A binder for this site on 5-formyltetrahydrofolate cyclo-ligase from Atopobiaceae faces a problem of mixed chemistry. Hydrophobic side chains lie beside hydroxyls, amides and charges, and covering the former must not strand the latter without partners.

Target sequence: MTVLTYVSVSSEVSTRMFIECALRDGKTVAVPRCMPGRRLEFVAITFLDQLIAAPFGLLEPPKELPALTEEQMDASICIVPALLVDTKGYRLGYGAGFYDRFLSTYPGKKICLAYQQNLSRETLPHTAFDVAVDMVITELDVLTCA

The starting design is a helical minibinder of 75 residues: DDDDEELLKELENISQEEFLKLFKEKMKEALKDPDKDPSKLAQIFAKAVIIRFEKNGPKSDDDKAIFKLLYKLIN

Modelled complex:
Amino acid sequence: MTVLTYVSVSSEVSTRMFIECALRDGKTVAVPRCMPGRRLEFVAITFLDQLIAAPFGLLEPPKELPALTEEQMDASICIVPALLVDTKGYRLGYGAGFYDRFLSTYPGKKICLAYQQNLSRETLPHTAFDVAVDMVITELDVLTCA
Amino acid sequence: DDDDEELLKELENISQEEFLKLFKEKMKEALKDPDKDPSKLAQIFAKAVIIRFEKNGPKSDDDKAIFKLLYKLIN
């Protein structure tokens, strides 16, 4: 199984334990690298200490490592960060639309992690360019987005 | 910008219900008004979420609970 996931910073739901356990269990774990044009690509890693400092306090895989192919991503799931998310799967993030651009052509299941306090039962404002996730996981429950 | 700083200070201490209501109202207005920048406004609200989290955010037990649910789902 291939899992695309953010590497948590600051106020995001922590992904460090998830990443380490997934790697230990033999899953392919790919993390984002920012590219020109506000594009994300995902790069498989073998351990968290491979990551290097990047702008905005992020950690990214080394430039030399190859990105996943489209075929590899067809069989993947994507763990998506958010600061706020609604029950329909629309998000507010501190990323200027990088994930919405990536997710617009992403064929896999999109799963957002969020703390319950940041889950809105009412629809968040969004545009036609925003891409909803399929599921939200909070500390209390797993929500399938409509 | 002084208006941005004033909005951010307002957002720091209001209830979560009021925060979400204000977010929806101001973003809807900004999306309709060509003179407003919805992206800039969204960044102000995102910054407010981070500040509010630092004051009153969840504990490590919440991260563990989310981890368990996620890992069960994918295994």

Every structure and binding outcome here comes from prediction rather than experiment. Each candidate mutates the baseline, the best binder so far, and is compared with it.

Problem: What does L69A do in binder helix 4?

Solution: The predicted effect is neutral, so the baseline stays. Leucine rests against target I137, D141 and V142, whereas alanine only grazes I137 and V142. That hydrophobic coverage appears dispensable.

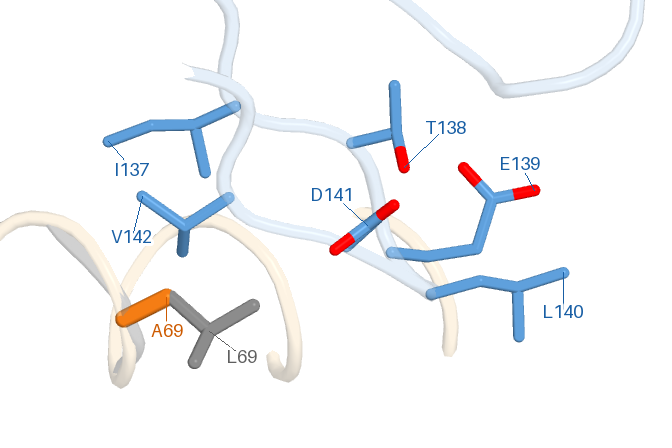
L69A beside target I137, D141 and V142, with the old side chain gray, the new one orange and target residues blue. In every panel, a dashed line is a polar contact in that particular model; a bond that most other predictions lack is treated as absent in the text.

Problem: How does F53Q fare in helix 3?

Solution: The predicted effect is positive, and F53Q is carried forward. Phenylalanine lies against target S11 and Y115. Glutamine gives up Y115 but hydrogen-bonds to the S11 backbone and to N118. An amide probably suits this polar patch better than a ring with no hydrogen-bonding groups.

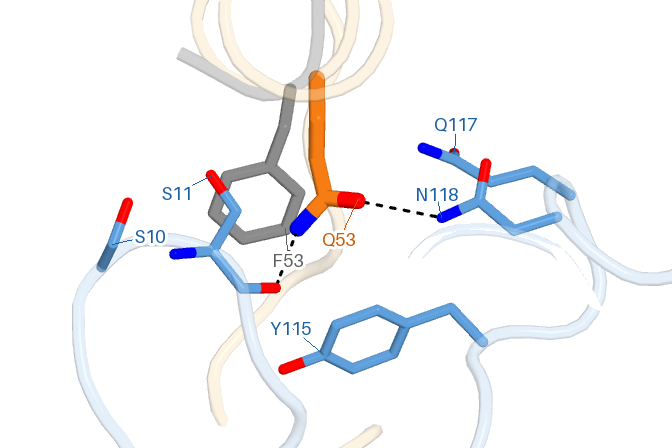
F53Q with target S11, Y115 and N118.

Problem: What follows from adding a hydroxyl in helix 2 with F23Y?

Solution: F23Y has a positive predicted effect and joins the baseline. Tyrosine keeps the ring's contacts with target L92, L124 and P125 and adds L84. Binder F19 also reaches target L84, and binder L31 reaches target H126. No hydrogen bond appears for the hydroxyl, so its own role is unclear.

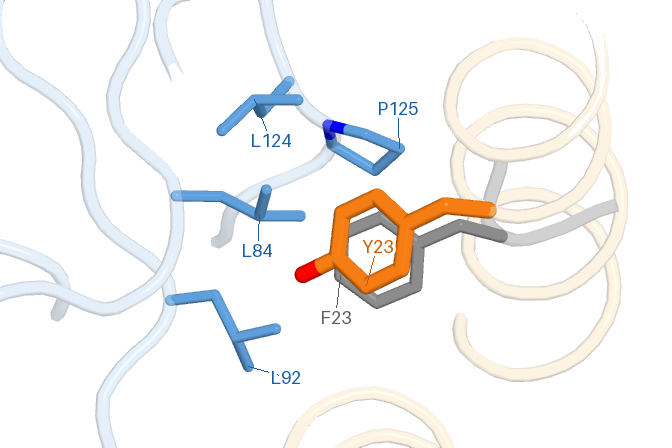
F23Y among target L84, L92, L124 and P125.

Problem: Does L70I matter in helix 4?

Solution: Its predicted effect is neutral, and leucine stays. Both isomers nestle among target F18, I79, L113 and I137, and isoleucine adds I111. This hydrophobic pocket seems to accept either shape.

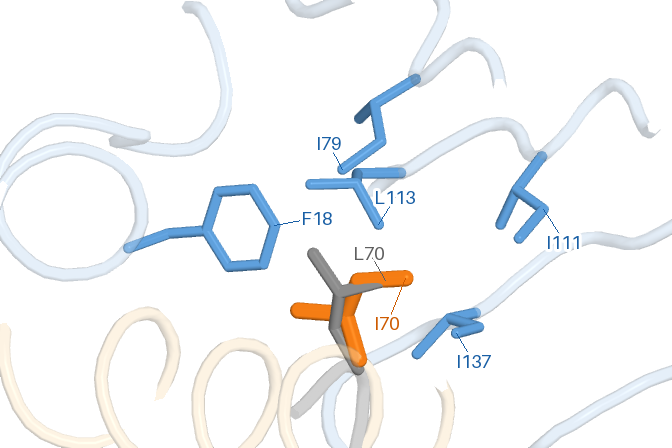
L70I among target F18, I79, I111, L113 and I137.

Problem: What about L73M, a turn further along?

Solution: The prediction is essentially unchanged, as is the baseline. Leucine touches target M135, while the flexible methionine also reaches I111 and I137. A wider reach need not improve a design.

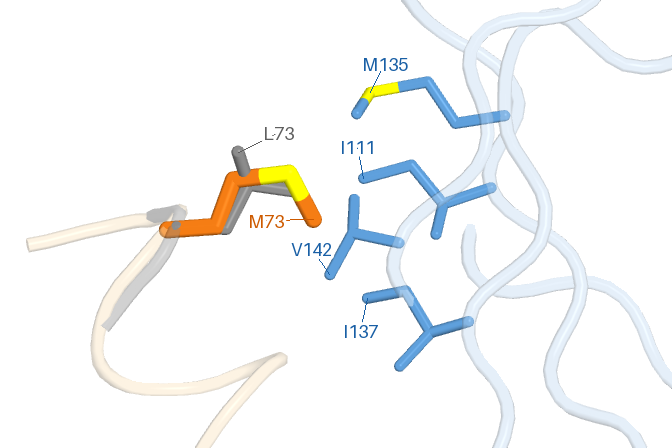
L73M with target I111, M135 and I137.

Problem: How does I50Q+Q53S+L69K perform across helices 3 and 4?

Solution: The predicted effect is negative, and the candidate is dropped. Binder Q50 keeps isoleucine's contact with target Y94 and hydrogen-bonds to it and S10. Binder K69 keeps leucine's neighbors and bonds to the target E139 backbone. The shorter serine at 53, however, loses glutamine's bonds to target S11 and N118. That loss may outweigh the gains, but no mutation is isolated.

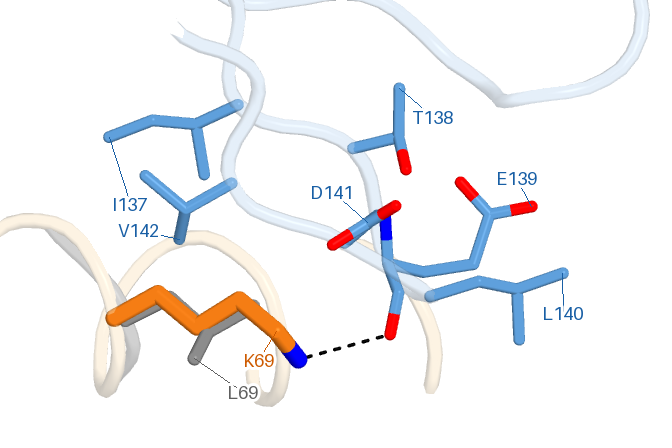
L69K beside target I137, E139, D141 and V142.

Problem: What comes of Y23F+K28E+D62E in helices 2 and 4?

Solution: Together they have a neutral predicted effect and are not kept. Binder F23 touches the same target residues as tyrosine, and position 28 still meets target P125 despite its reversed charge. Binder E62, like aspartate, sits against target Y115 and close to the like-charged E139.

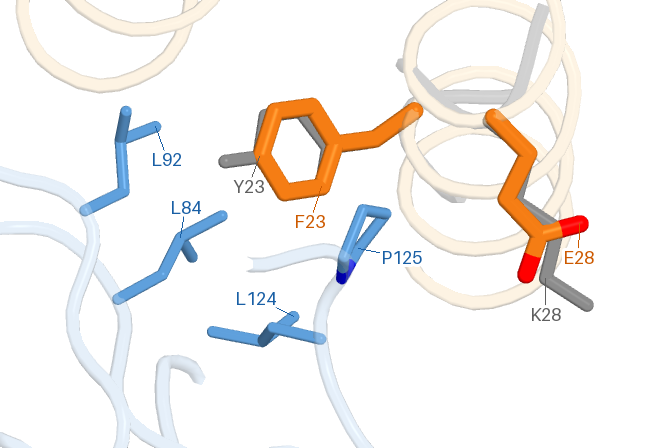
Y23F+K28E with target L84, L92, L124 and P125.

Problem: What happens with V49S in helix 3?

Solution: Here the predicted effect is positive, making a new baseline. Valine touches target L83 and L84, and serine only L83. Elsewhere, binder K24 and E54 gain hydrogen bonds to target S120 and S10, respectively. A smaller side chain may let the helices settle differently, though the local contacts do not explain the gain.

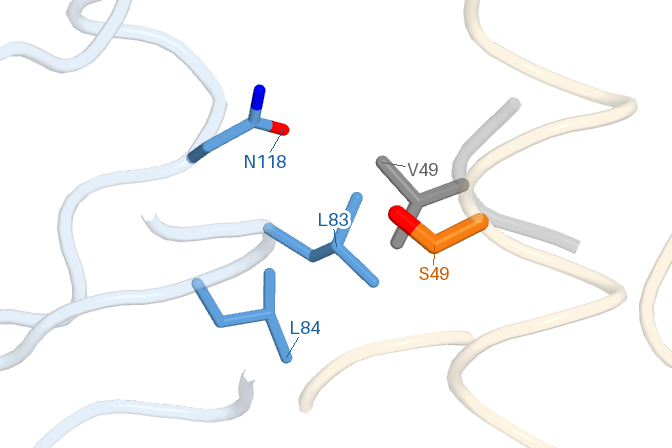
V49S near target L83, L84 and N118.

Problem: How does L31M affect helix 2?

Solution: The predicted effect is neutral, so leucine remains. Methionine extends leucine's contact with target P125 and H126 to T127. Reaching further along this loop seems to bring little.

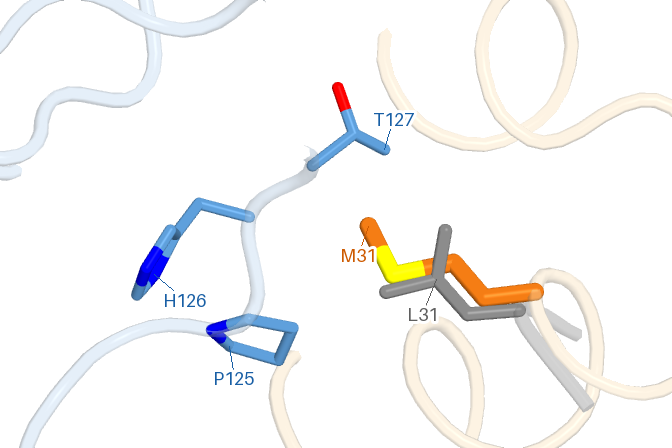
L31M beside target P125, H126 and T127.

Problem: What does L20I+D63T+A65G do to helices 2 and 4?

Solution: This combination is set aside, as its predicted effect is negative. Binder I20 touches target L84 as leucine does. Threonine at 63 keeps aspartate's hydrogen bond to target Y115 but loses the one to the S14 backbone. Glycine at 65 nearly loses alanine's contact with target E139, and generally destabilizes helices. Either helix 4 mutation could be responsible.

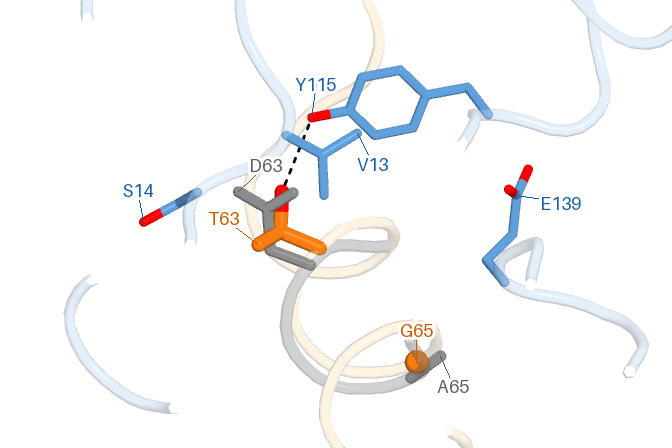
D63T+A65G with target V13, S14, Y115 and E139.

Problem: What is the result of F67D in helix 4?

Solution: The predicted effect is neutral, and the baseline holds. Phenylalanine covers target M17, F18 and C21. Aspartate loses C21 but hydrogen-bonds to the F18 backbone, which may offset the lost hydrophobic contact.

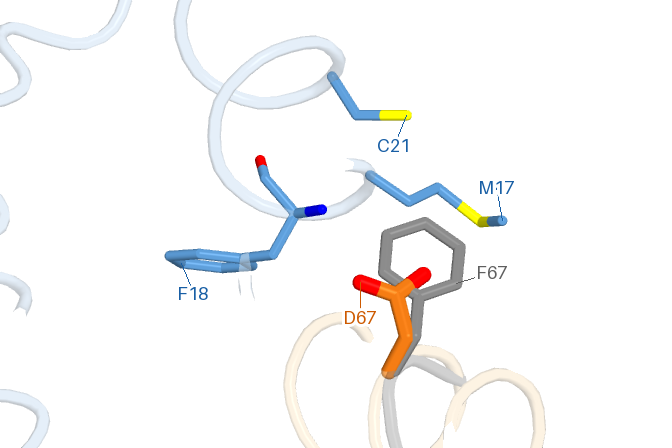
F67D with target M17, F18 and C21.

Problem: How does F45M+F67Y+L73Q fare in helices 3 and 4?

Solution: A negative predicted effect rules it out. Position 45 only brushes target L92 with either side chain, and tyrosine at 67 keeps phenylalanine's neighbors. Glutamine at 73 keeps target M135 and adds V142, placing an amide on a hydrophobic surface. That mismatch is a possible cause, as is altered packing within the binder at 45, but the mutations cannot be separated.

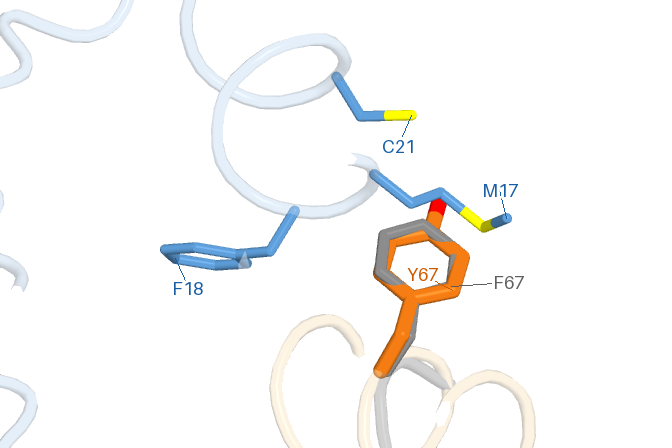
F67Y with target M17, F18 and C21.

Problem: What does L20I+K24I+D62E bring to helices 2 and 4?

Solution: The predicted effect is positive, and all three enter the baseline. Isoleucine at 24 gives up lysine's salt bridge to target E122 and hydrogen bond to S120, while still lying against E122, L124 and P125. Positions 20 and 62 keep their partners. A hydrophobic side chain may suit the target's leucine and proline, but the credit belongs to the set.

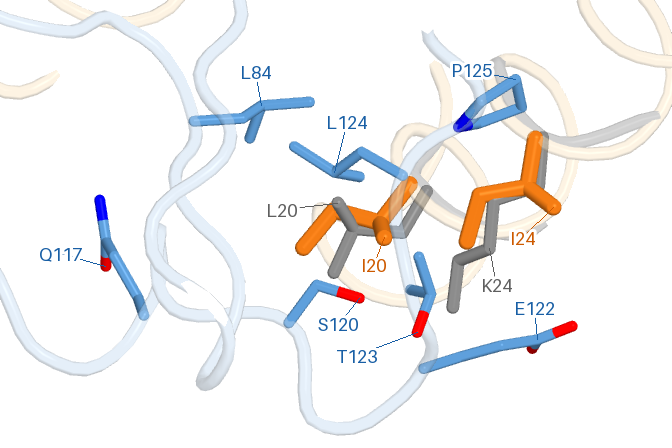
K24I+L20I with target L84, S120, E122, L124 and P125.

Problem: What does E54S change in helix 3?

Solution: With a neutral predicted effect, it is not adopted. Glutamate hydrogen-bonds to target S10, while serine merely skims S11. That bond appears optional.

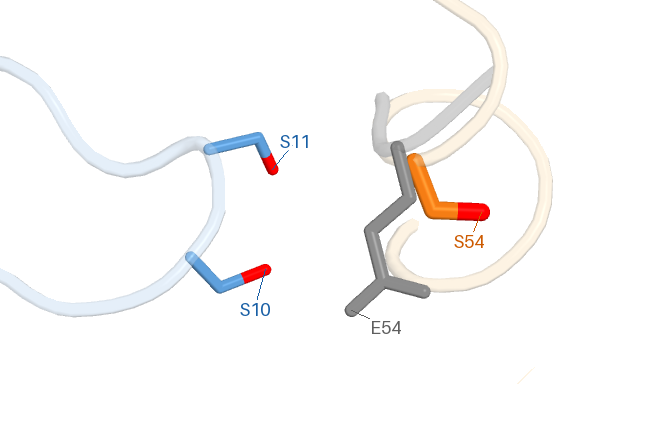
E54S near target S10 and S11.

Problem: What does Y23F do by itself?

Solution: The predicted effect is neutral, and tyrosine stays. Both rings contact target L84, L92 and L124. The earlier benefit of tyrosine therefore seems to depend on the surrounding design.

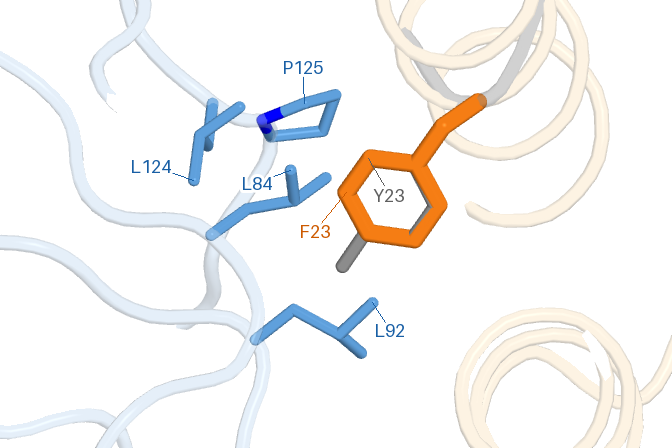
Y23F among target L84, L92, L124 and P125.

Problem: How does helix 4 respond to L69E?

Solution: The predicted effect is neutral, leaving the baseline intact. Glutamate keeps target V142 but loses leucine's contacts with I137 and the acidic D141. Tolerance of both alanine and an acid suggests a peripheral position.

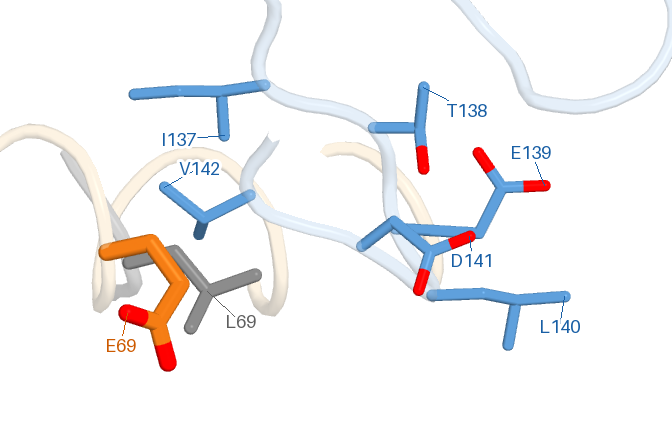
L69E beside target I137, D141 and V142.

Problem: And what about L69I?

Solution: This mutation is neutral in the prediction and is not kept. Isoleucine retains target I137 and V142 and loses D141, consistent with a position that asks for no particular shape.

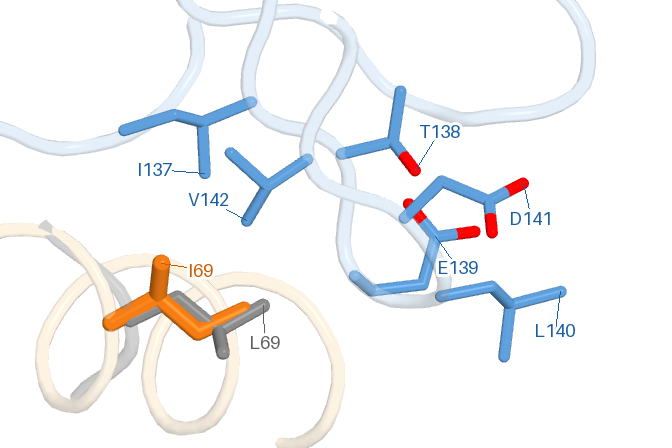
L69I beside target I137, D141 and V142.

The best design carries L20I+F23Y+K24I+V49S+F53Q+D62E. Its predicted improvement over the start is large, and its interface is modelled with confidence.

Final sequence: DDDDEELLKELENISQEEFIKLYIEKMKEALKDPDKDPSKLAQIFAKASIIRQEKNGPKSDEDKAIFKLLYKLIN

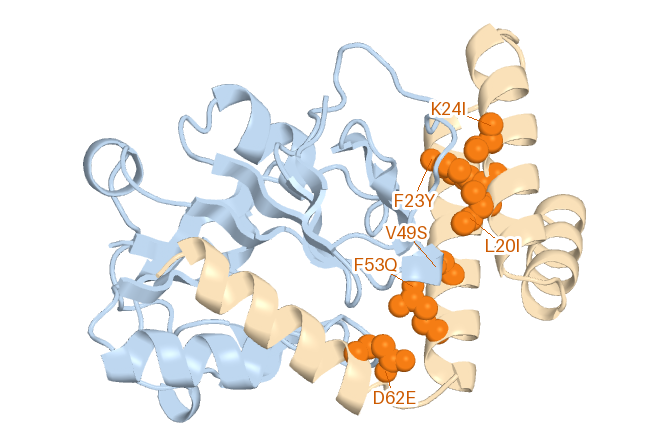
The final complex, with the target pale blue, the binder pale orange and side chains that differ from the start as orange spheres.

The predictions favor a binder that matches each patch's chemistry. In helix 2, that means an aromatic ring at 23 against target L84, L92 and L124, with isoleucines at 20 and 24, though these two are supported only as part of a set. In helix 3, they favor a small serine at 49 beside target L83 and a glutamine at 53 by target S11, although its bonds to S11 and N118 are absent from the final model.

Helix 4 supplies a hydrophobic face through binder I66, L70, Y71 and I74, spanning target F18, I77, I79 and L113. Binder D63 adds hydrogen bonds to target S14 and Y115. Of the hydrophobic set, only 70 is varied, and it accepts either leucine or isoleucine. Binder positions 31, 54, 67 and 69 tolerate the single mutations tried.

The predictions argue against the combinations that shorten binder Q53, replace D63 while putting glycine in helix 4, or make position 73 polar, although none of these is tested alone. They also give little reason to add side-chain reach merely to touch more of the target.